Engineer: The starting design is a 94-residue minibinder against exosome complex component RRP43.

Target: MAAGFKTAEPLEYHRSFLKENCRPDGRELGEFRPTTLNINSISTADGSALVKIGNTTVICGIKAELAVPPSEAQNKGYLVPNVDLPPLCSSRFRAGPPGEQAQAASQFIADVIESSDLINLEELCIEKAKLCWVLYCDIMCLDYDGNLLDACITVLLAALKTAQLPEVTINKETDLAEVDIEKKRRLKINRHPVGSSFAVFDDSIIIVDPTAEEESLSTALMTVVTDEEDRLCAVHKPGGTSLSGEKLQHCINRALTRNKEIRKLLDKVHESTKTMK

Starting binder: GRRGRSFDEYEFERFRNMLFLLVFYLISFIEEAAGDDPELKEKLEILKEIEEGLEDADPEELREFGEIIFEIMAEFGFIPEDRLKEWLEYIRSQ

Computed backbone of the complex, before any changes:
């Protein structure tokens, strides 16, 4: 058994597998872990979903509230993500205000929302300058084993696809909002961004979908977000060594294939809920 | 110091919001799955009572609700058994 070698020299242990074009968990370098998706199809106002990639589990709930539109965009509403990494999901996270990883994840998800055109925020406006929807997209990690960003993007998309908003009108006599909880509509999803995350070992070897241990041993991490029309929506590379244009293109190409895989999963789960209509 | 403990004002509200999210998800999931299963209907009733109590729960009540919610999450396989033990220890230390 290699347990002592694995514990004493984890980077060298991983290197021994990478030399043979494989990983300690039996995966090929370009192989993602099994991905599962649960969505709730019951007519809830707010929508929710759960995504599991290997041992990484995230849940997302959508909470809709009424507010005044942004002063700089009075014909729009808000889509506000938050990623929470509580101590429950891993011993590496501590109680208290959000740490750097949670803040960075929240910011990146916000950037993806904006750059992918996932939802047209004008759909969230009820009355210009007066009333709009705010969709709070609360993402929580239940179990952390690497590749958080891919899971967050997919769970966000899945939860938004299940969300329904009640119709709201303004009573002209009282100037108050009136909510009709019996008339609900789904959000129009314009684009379907999918994340693909990579880790770089020894500045040269690229693997997909790193576990937490693989992330800790890597020299660089990168997440590529593509959509169904093969557009590059975002790239997140928090430090580490530069990738050559050739290696970057390889990651982008792999991300395009991953997008198709995740879209198939989303369609399969969505078809299951349609048979219950 | 006076920054509080494991359940100062910030963590108290964060924990409450986390339990709302979990309860909301579980209620929706079980309603879809339950059919006429009496055990699942019993779980659903418990979760709905917890949902009603979460807004006004004090720290001791939140801890009790959390234990119930986490055990149900584990029964459905949303968290592994070894993580359940860690979650329960975390909850009890709060």
């Amino acid at each position: 058994m290699a347990a002592g070698f694995k514990t004493a020299e984890p980077l060298e242990y991983h290197r021994s597998f990478l030399k043979e074009n494989c990983r300690p968990d039996g995966r090929e370098l370009g192989e993602f872990r099994p991905t599962t998706l649960n969505i709730n199809s019951i007519s809830t106002a707010d929508g929710s979903a759960l995504v599991k990639i290997g041992n990484t589990t995230v849940i997302c709930g959508i909470k809709a509230e009424l507010a005044v539109p942004p002063s700089e965009a009075q014909n729009k509403g808000y889509l506000v993500p938050n990623v929470d990494l509580p101590p429950l999901c891993s011993s590496r996270f501590r109680a208290g205000p959000p740490g750097e990883q949670a803040q960075a994840a929240s910011q990146f998800i916000a950037d993806v929302i904006e750059s992918s055109d996932l939802i047209n925020l004008e759909e969230l406006c009820i009355e210009k300058a007066k009333l709009c929807w705010v969709l709070y997209c609360d993402i929580m990690c239940l179990d952390y084993d690497g590749n958080l960003l891919d899971a967050c993007i997919t769970v966000l998309l899945a939860a938004l696809k299940t969300a329904q908003l009640p119709e709201v009108t303004i009573n002209k006599e009282t100037d108050l909002a009136e909510v009709d909880i019996e008339k609900k509509r789904r959000l129009k999803i314009n684009r379907h961004p999918v994340g693909s995350s990579f880790a770089v070992f020894d500045d040269s070897i690229i693997i997909v979908d790193p576990t937490a241990e693989e992330e800790s041993l890597s020299t660089a991490l990168m997440t590529v977000v593509t959509d169904e029309e093969d557009r590059l929506c975002a790239v997140h590379k928090p430090g580490g060594t530069s990738l050559s244009g050739e290696k970057l293109q390889h990651c982008i190409n792999r991300a395009l294939t991953r997008n198709k895989e995740i879209r198939k999963l989303l369609d399969k789960v969505h078809e299951s809920t349609k048979t219950m209509k | 110091g006076r920054r509080g403990r494991s359940f100062d004002e910030y963590e108290f509200e964060r924990f409450r919001n986390m339990l709302f999210l979990l309860v909301f998800y579980l209620i929706s999931f079980i309603e879809e799955a339950a059919g006429d299963d009496p055990e699942l209907k019993e779980k659903l009733e418990i979760l709905k009572e917890i949902e009603e109590g979460l807004e006004d729960a004090d720290p001791e009540e939140l801890r009790e609700f959390g234990e119930i919610i986490f055990e149900i999450m584990a029964e459905f396989g949303f968290i592994p058994e070894d993580r359940l033990k860690e979650w329960l220890e975390y909850i009890r230390s709060q």

How does it sit?

Analyst: Every structure and outcome here is computed rather than measured. The binder's helix 1 lies across the target's strands, with Met18, Leu21, Leu22 and Tyr25 covering a hydrophobic patch that includes target Leu50, Ile59 and Met140. Binder Phe70 in helix 3 and Trp87 and Tyr90 in helix 4 gather around target Leu88. Binder Arg14 and Arg83 form salt bridges with target Asp84 and Asp143, respectively.

Engineer: What does Arg14Asn with Leu21Phe do?

Analyst: Predicted affinity falls. Asparagine cannot replace arginine's salt bridge to target Asp84, and phenylalanine may crowd target Ile59 and Met140, where leucine rests. The design has no reliable placement, so either mutation could be responsible.

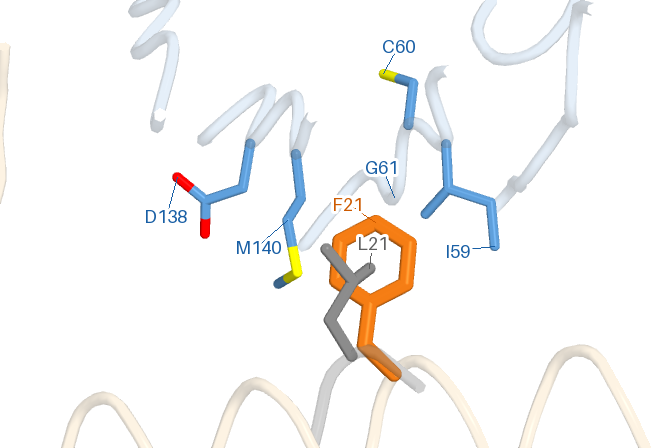
Leu21Phe is shown near target Ile59 and Met140, with the old side chain gray, the new one orange and target residues blue. These views use one predicted model apiece and draw its polar contacts as dashes; the text counts only contacts that most of the models share.

Engineer: How about Phe70Tyr with Tyr90Arg?

Analyst: The pair is strongly disfavored by the calculation. Both original rings touch target Leu88, and the new design's position is uncertain. Adding a hydroxyl and a charge plausibly spoils that leucine's nonpolar surroundings.

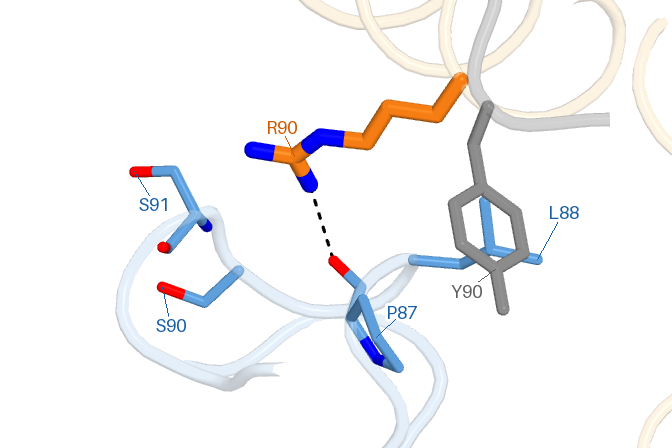
Tyr90Arg is shown with target Pro87, Leu88 and Ser90.

Engineer: And Leu21Thr with Phe78Leu?

Analyst: They are predicted to destabilize the complex greatly. Binder Leu21 normally meets target Ile59 and Met140, while binder Phe78 reaches from a loop to target Leu50. No dependable pose emerges, but both replacements are smaller and may leave the patch poorly covered.

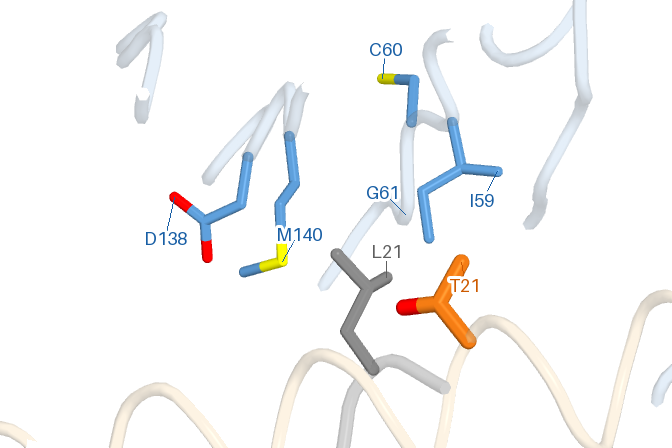
Leu21Thr appears beside target Ile59, Asp138 and Met140.

Engineer: What happens with Glu32Gln?

Analyst: Predicted affinity rises, and this design replaces the start as the incumbent. The helix 1 residue still touches target Ile42 and hydrogen-bonds to the backbone of target Ser41, but trades its bond to that serine's side chain for one to the backbone of target Ile39. Unlike glutamate, glutamine can donate hydrogen bonds, which probably suits backbone carbonyls here.

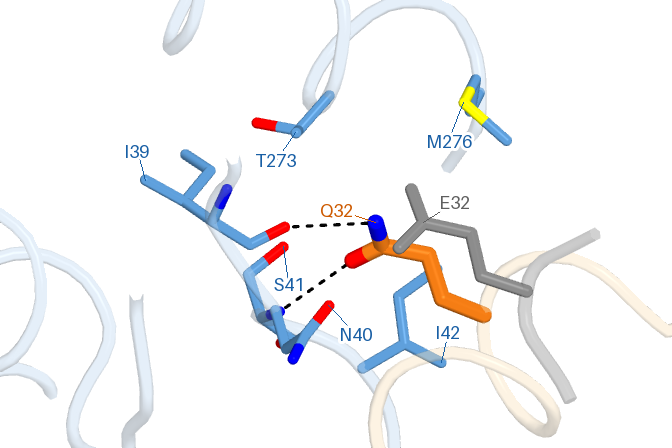
Glu32Gln is drawn with target Ile39, Ser41 and Ile42.

Engineer: Suppose that incumbent takes Leu22Tyr and Pro80Leu.

Analyst: Predicted affinity falls sharply. In the incumbent, Leu22 lies against target Leu142, and the loop residue Pro80 only grazes target Asp143. Tyrosine might be too bulky, or losing proline might loosen the loop, but there is no trustworthy pose to tell them apart.

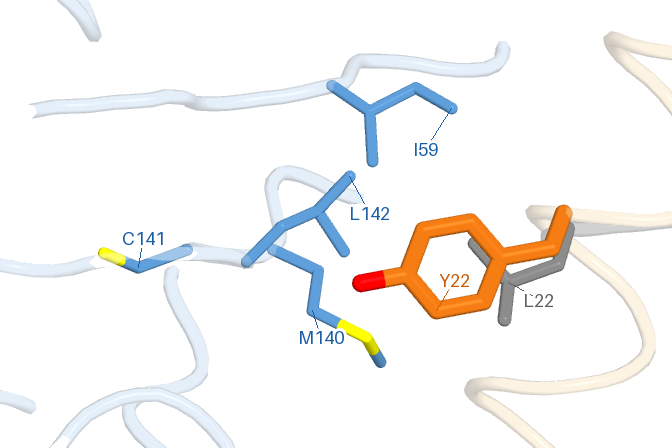
Leu22Tyr is overlaid on the incumbent's pose near target Met140 and Leu142.

Engineer: What about Glu11Gln?

Analyst: Predicted affinity is essentially unchanged, so the incumbent stays. Early in helix 1, glutamate touches target Ala95 and bonds to the backbone of target Gly96, whereas glutamine makes no lasting contact. Elsewhere some contacts disappear, and binder Leu22 gains one with target Met140. The glutamate's contacts therefore seem dispensable.

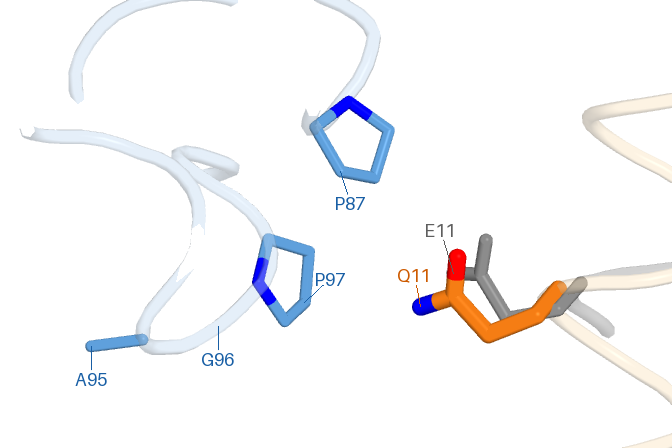
Glu11Gln is shown near target Ala95, Gly96 and Pro97.

Engineer: How does Arg83Tyr fare?

Analyst: This mutation alone is predicted to destabilize the complex severely. From helix 4, arginine pairs with target Asp143 and hydrogen-bonds to the backbones of target Leu88, Cys89 and Leu142. With tyrosine, the binder cannot be placed confidently. A neutral ring presumably cannot reproduce a network built on a charged, branching hydrogen-bond donor.

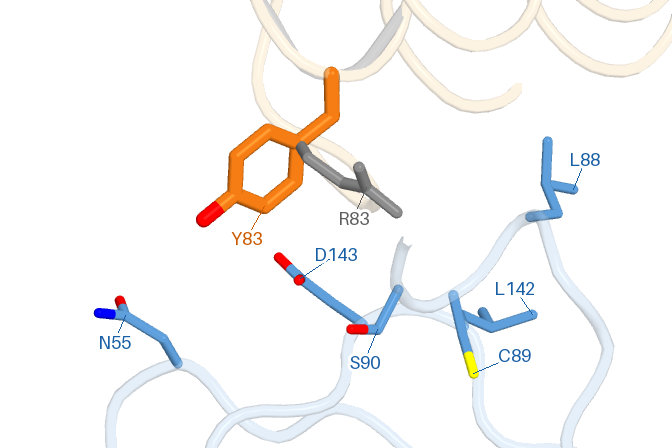
Arg83Tyr is laid onto the incumbent's pose among target Leu88, Cys89, Leu142 and Asp143.

Engineer: And Ser28Thr together with Phe70Tyr?

Analyst: The calculation heavily disfavors them. In helix 1, threonine keeps serine's contact with target Asn40, adds hydrogen bonds to target Asn40 and Ser48, and reaches target Ile42. The ring at binder position 70 still meets target Leu88. However, among other shifts, binder Tyr25 loses its hold on target Asn40. Threonine's branch may displace the helix, or the tyrosine hydroxyl may be costly to bury. Extra hydrogen bonds do not guarantee a better design.

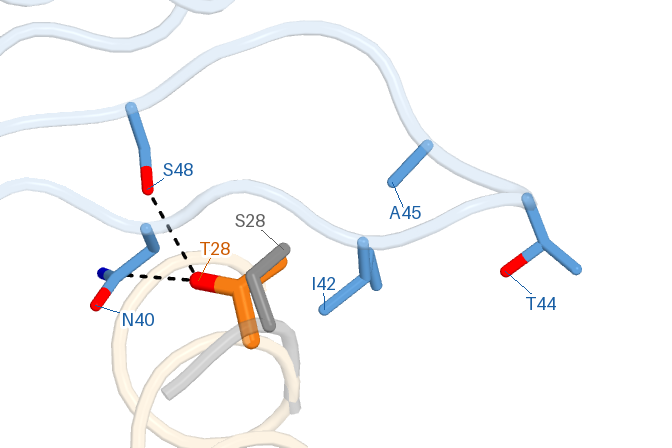
Ser28Thr appears with target Asn40, Ile42 and Ser48.

Engineer: What comes of Tyr10Ala with Arg83Gln?

Analyst: Predicted affinity falls steeply. Alanine removes the ring that rests on target Gly96 and Pro97, and glutamine removes the charge facing target Asp143. The resulting pose is unresolved. This fits a need for arginine at binder position 83, although losing the tyrosine may contribute.

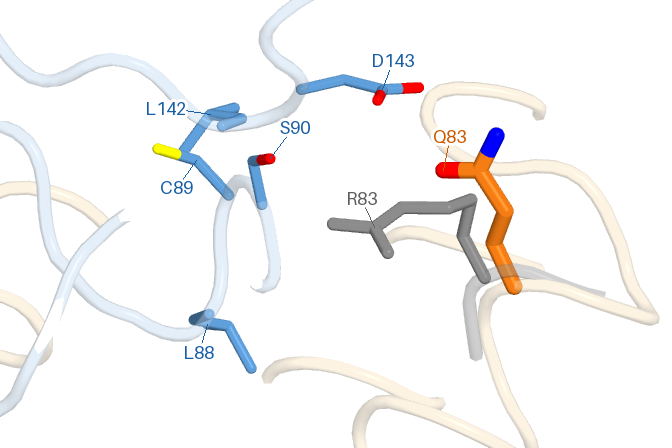
Arg83Gln is superimposed on the incumbent's pose beside target Cys89, Leu142 and Asp143.

Engineer: How about Ser28Ala with Met73Phe?

Analyst: The pair is predicted to stabilize the complex, and both mutations join Glu32Gln in the incumbent. Alanine preserves the contact with target Asn40. In helix 3, methionine only brushes target Leu142, while phenylalanine settles against target Leu50, Ile59 and Leu142. Binder Trp87 also gains a hydrogen bond to the backbone of target Leu88. Fuller coverage of the hydrophobic patch is a likely reason, but neither mutation is seen alone.

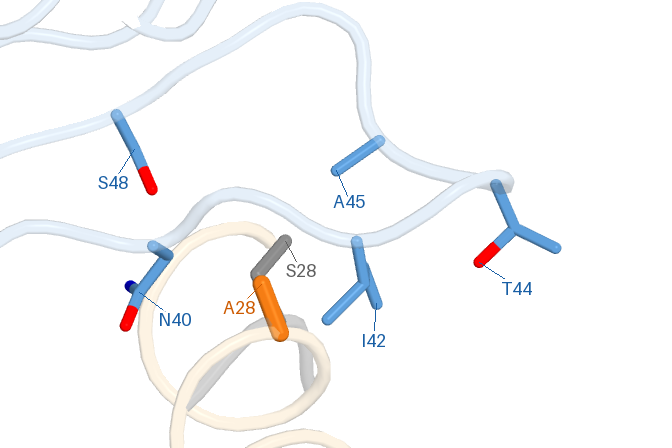
Ser28Ala is drawn near target Asn40, Ile42 and Ser48.

Engineer: What do Phe7Trp and Tyr25Val do?

Analyst: They are strongly disfavored. Binder position 7, in a loop, has no persistent target contact with either ring. Binder Tyr25 spans target Ala49, Leu50 and Ile59 and bonds through its backbone to target Asn40, but valine reaches only Ile59. Binder Phe73, Arg83 and Trp87 lose contacts too, suggesting that the ring at 25 helps seat the wider interface.

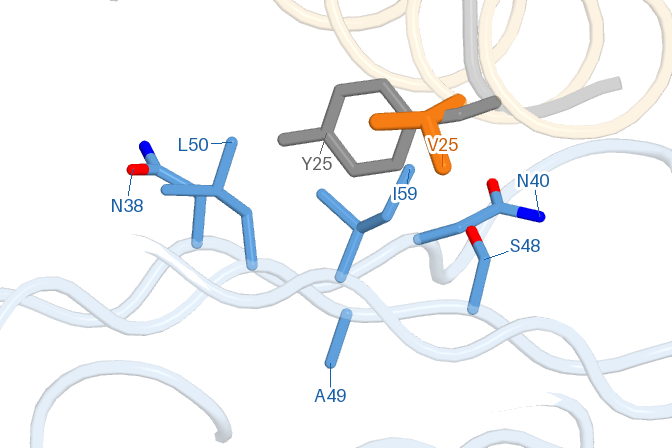
Tyr25Val is shown with target Asn40, Ala49, Leu50 and Ile59.

Engineer: And Phe24Lys with Tyr25Phe?

Analyst: This design is favored by the calculation and becomes the incumbent. Phenylalanine at 25 retains tyrosine's contacts and also presses against target Asn38 and Asn40. Lysine at 24 gives up the old ring's packing on target Asp46, Gly47, Ser48 and Gly61, and merely skims Asp46. Binder Leu21 and Phe73 leave target Ile59, with Leu21 now meeting target Asp138. Dropping the hydroxyl may help the ring settle, and lysine may suit the acidic neighbor, but their effects cannot be separated.

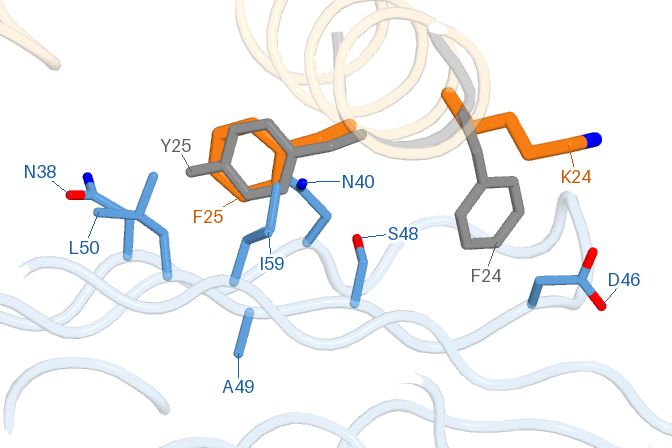
Tyr25Phe and Phe24Lys appear with target Asn38, Asn40, Asp46 and Leu50.

Engineer: What about Pro80Thr with Tyr90Trp?

Analyst: Predicted affinity falls. Neither proline nor threonine at binder position 80 steadily touches the target, and tryptophan meets target Leu88 as tyrosine does. The contacts leave this result unexplained.

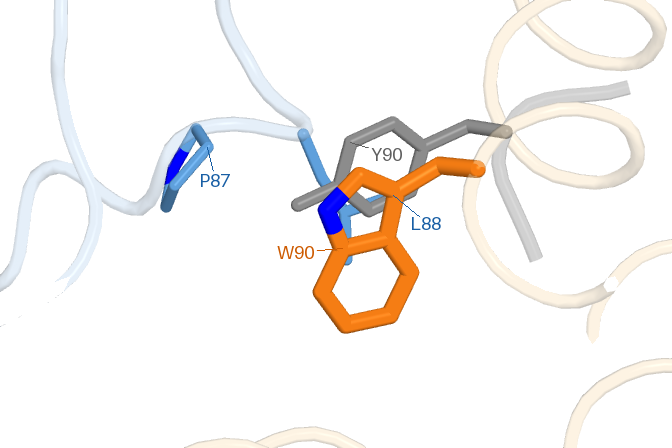
Tyr90Trp is shown beside target Pro87 and Leu88.

Engineer: How does Phe25Thr with Tyr90Phe compare?

Analyst: It is predicted to destabilize the complex greatly. Threonine keeps target Ile59 and bonds to the backbone of target Ser41, but abandons target Asn38, Asn40, Ala49 and Leu50. Binder Ala28 shifts from target Asn40 to Ser41 and Ser43, hinting that helix 1 slides. Binder position 90 still touches target Leu88, so the lost ring at 25 is the likelier cause.

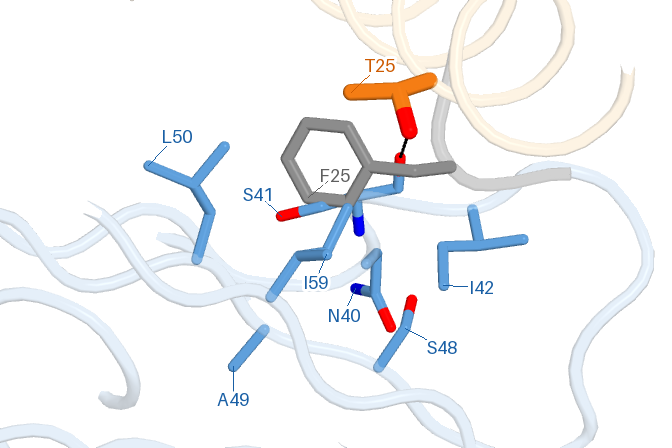
Phe25Thr is drawn with target Asn40, Ser41, Leu50 and Ile59.

Engineer: Which design is best overall?

Analyst: The incumbent carrying Phe24Lys, Tyr25Phe, Ser28Ala, Glu32Gln and Met73Phe. The calculation favors it far above the start, and its interface is predicted with confidence.

Final binder: GRRGRSFDEYEFERFRNMLFLLVKFLIAFIEQAAGDDPELKEKLEILKEIEEGLEDADPEELREFGEIIFEIFAEFGFIPEDRLKEWLEYIRSQ

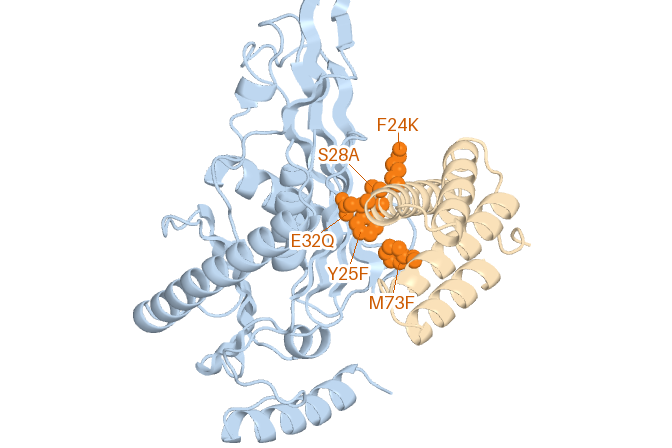
The whole final complex is shown with the target pale blue, the binder pale orange and side chains that differ from the start as orange spheres.

Engineer: So what does this target want from a binder?

Analyst: The predictions favor hydrophobic cover for the target's strands, supplied by binder Met18, Leu21, Leu22, Phe73, Phe78 and an aromatic ring at 25, with binder Trp87 and Tyr90 against target Leu88. Around that core, they favor binder Arg83 facing target Asp143 and binder Gln32 bonding to the target's backbone, both supported by single mutations. Evidence for the other binder positions comes from paired changes and is less certain. It points to keeping Tyr10 and Arg14, with a small alanine at 28, and shows that lysine is accommodated at 24.

The calculation disfavors replacing Arg83. It also disfavors designs that shrink the ring at 25, put tyrosine at 70, or replace Leu21, Pro80 or Tyr90, though each of those changes comes with a second mutation.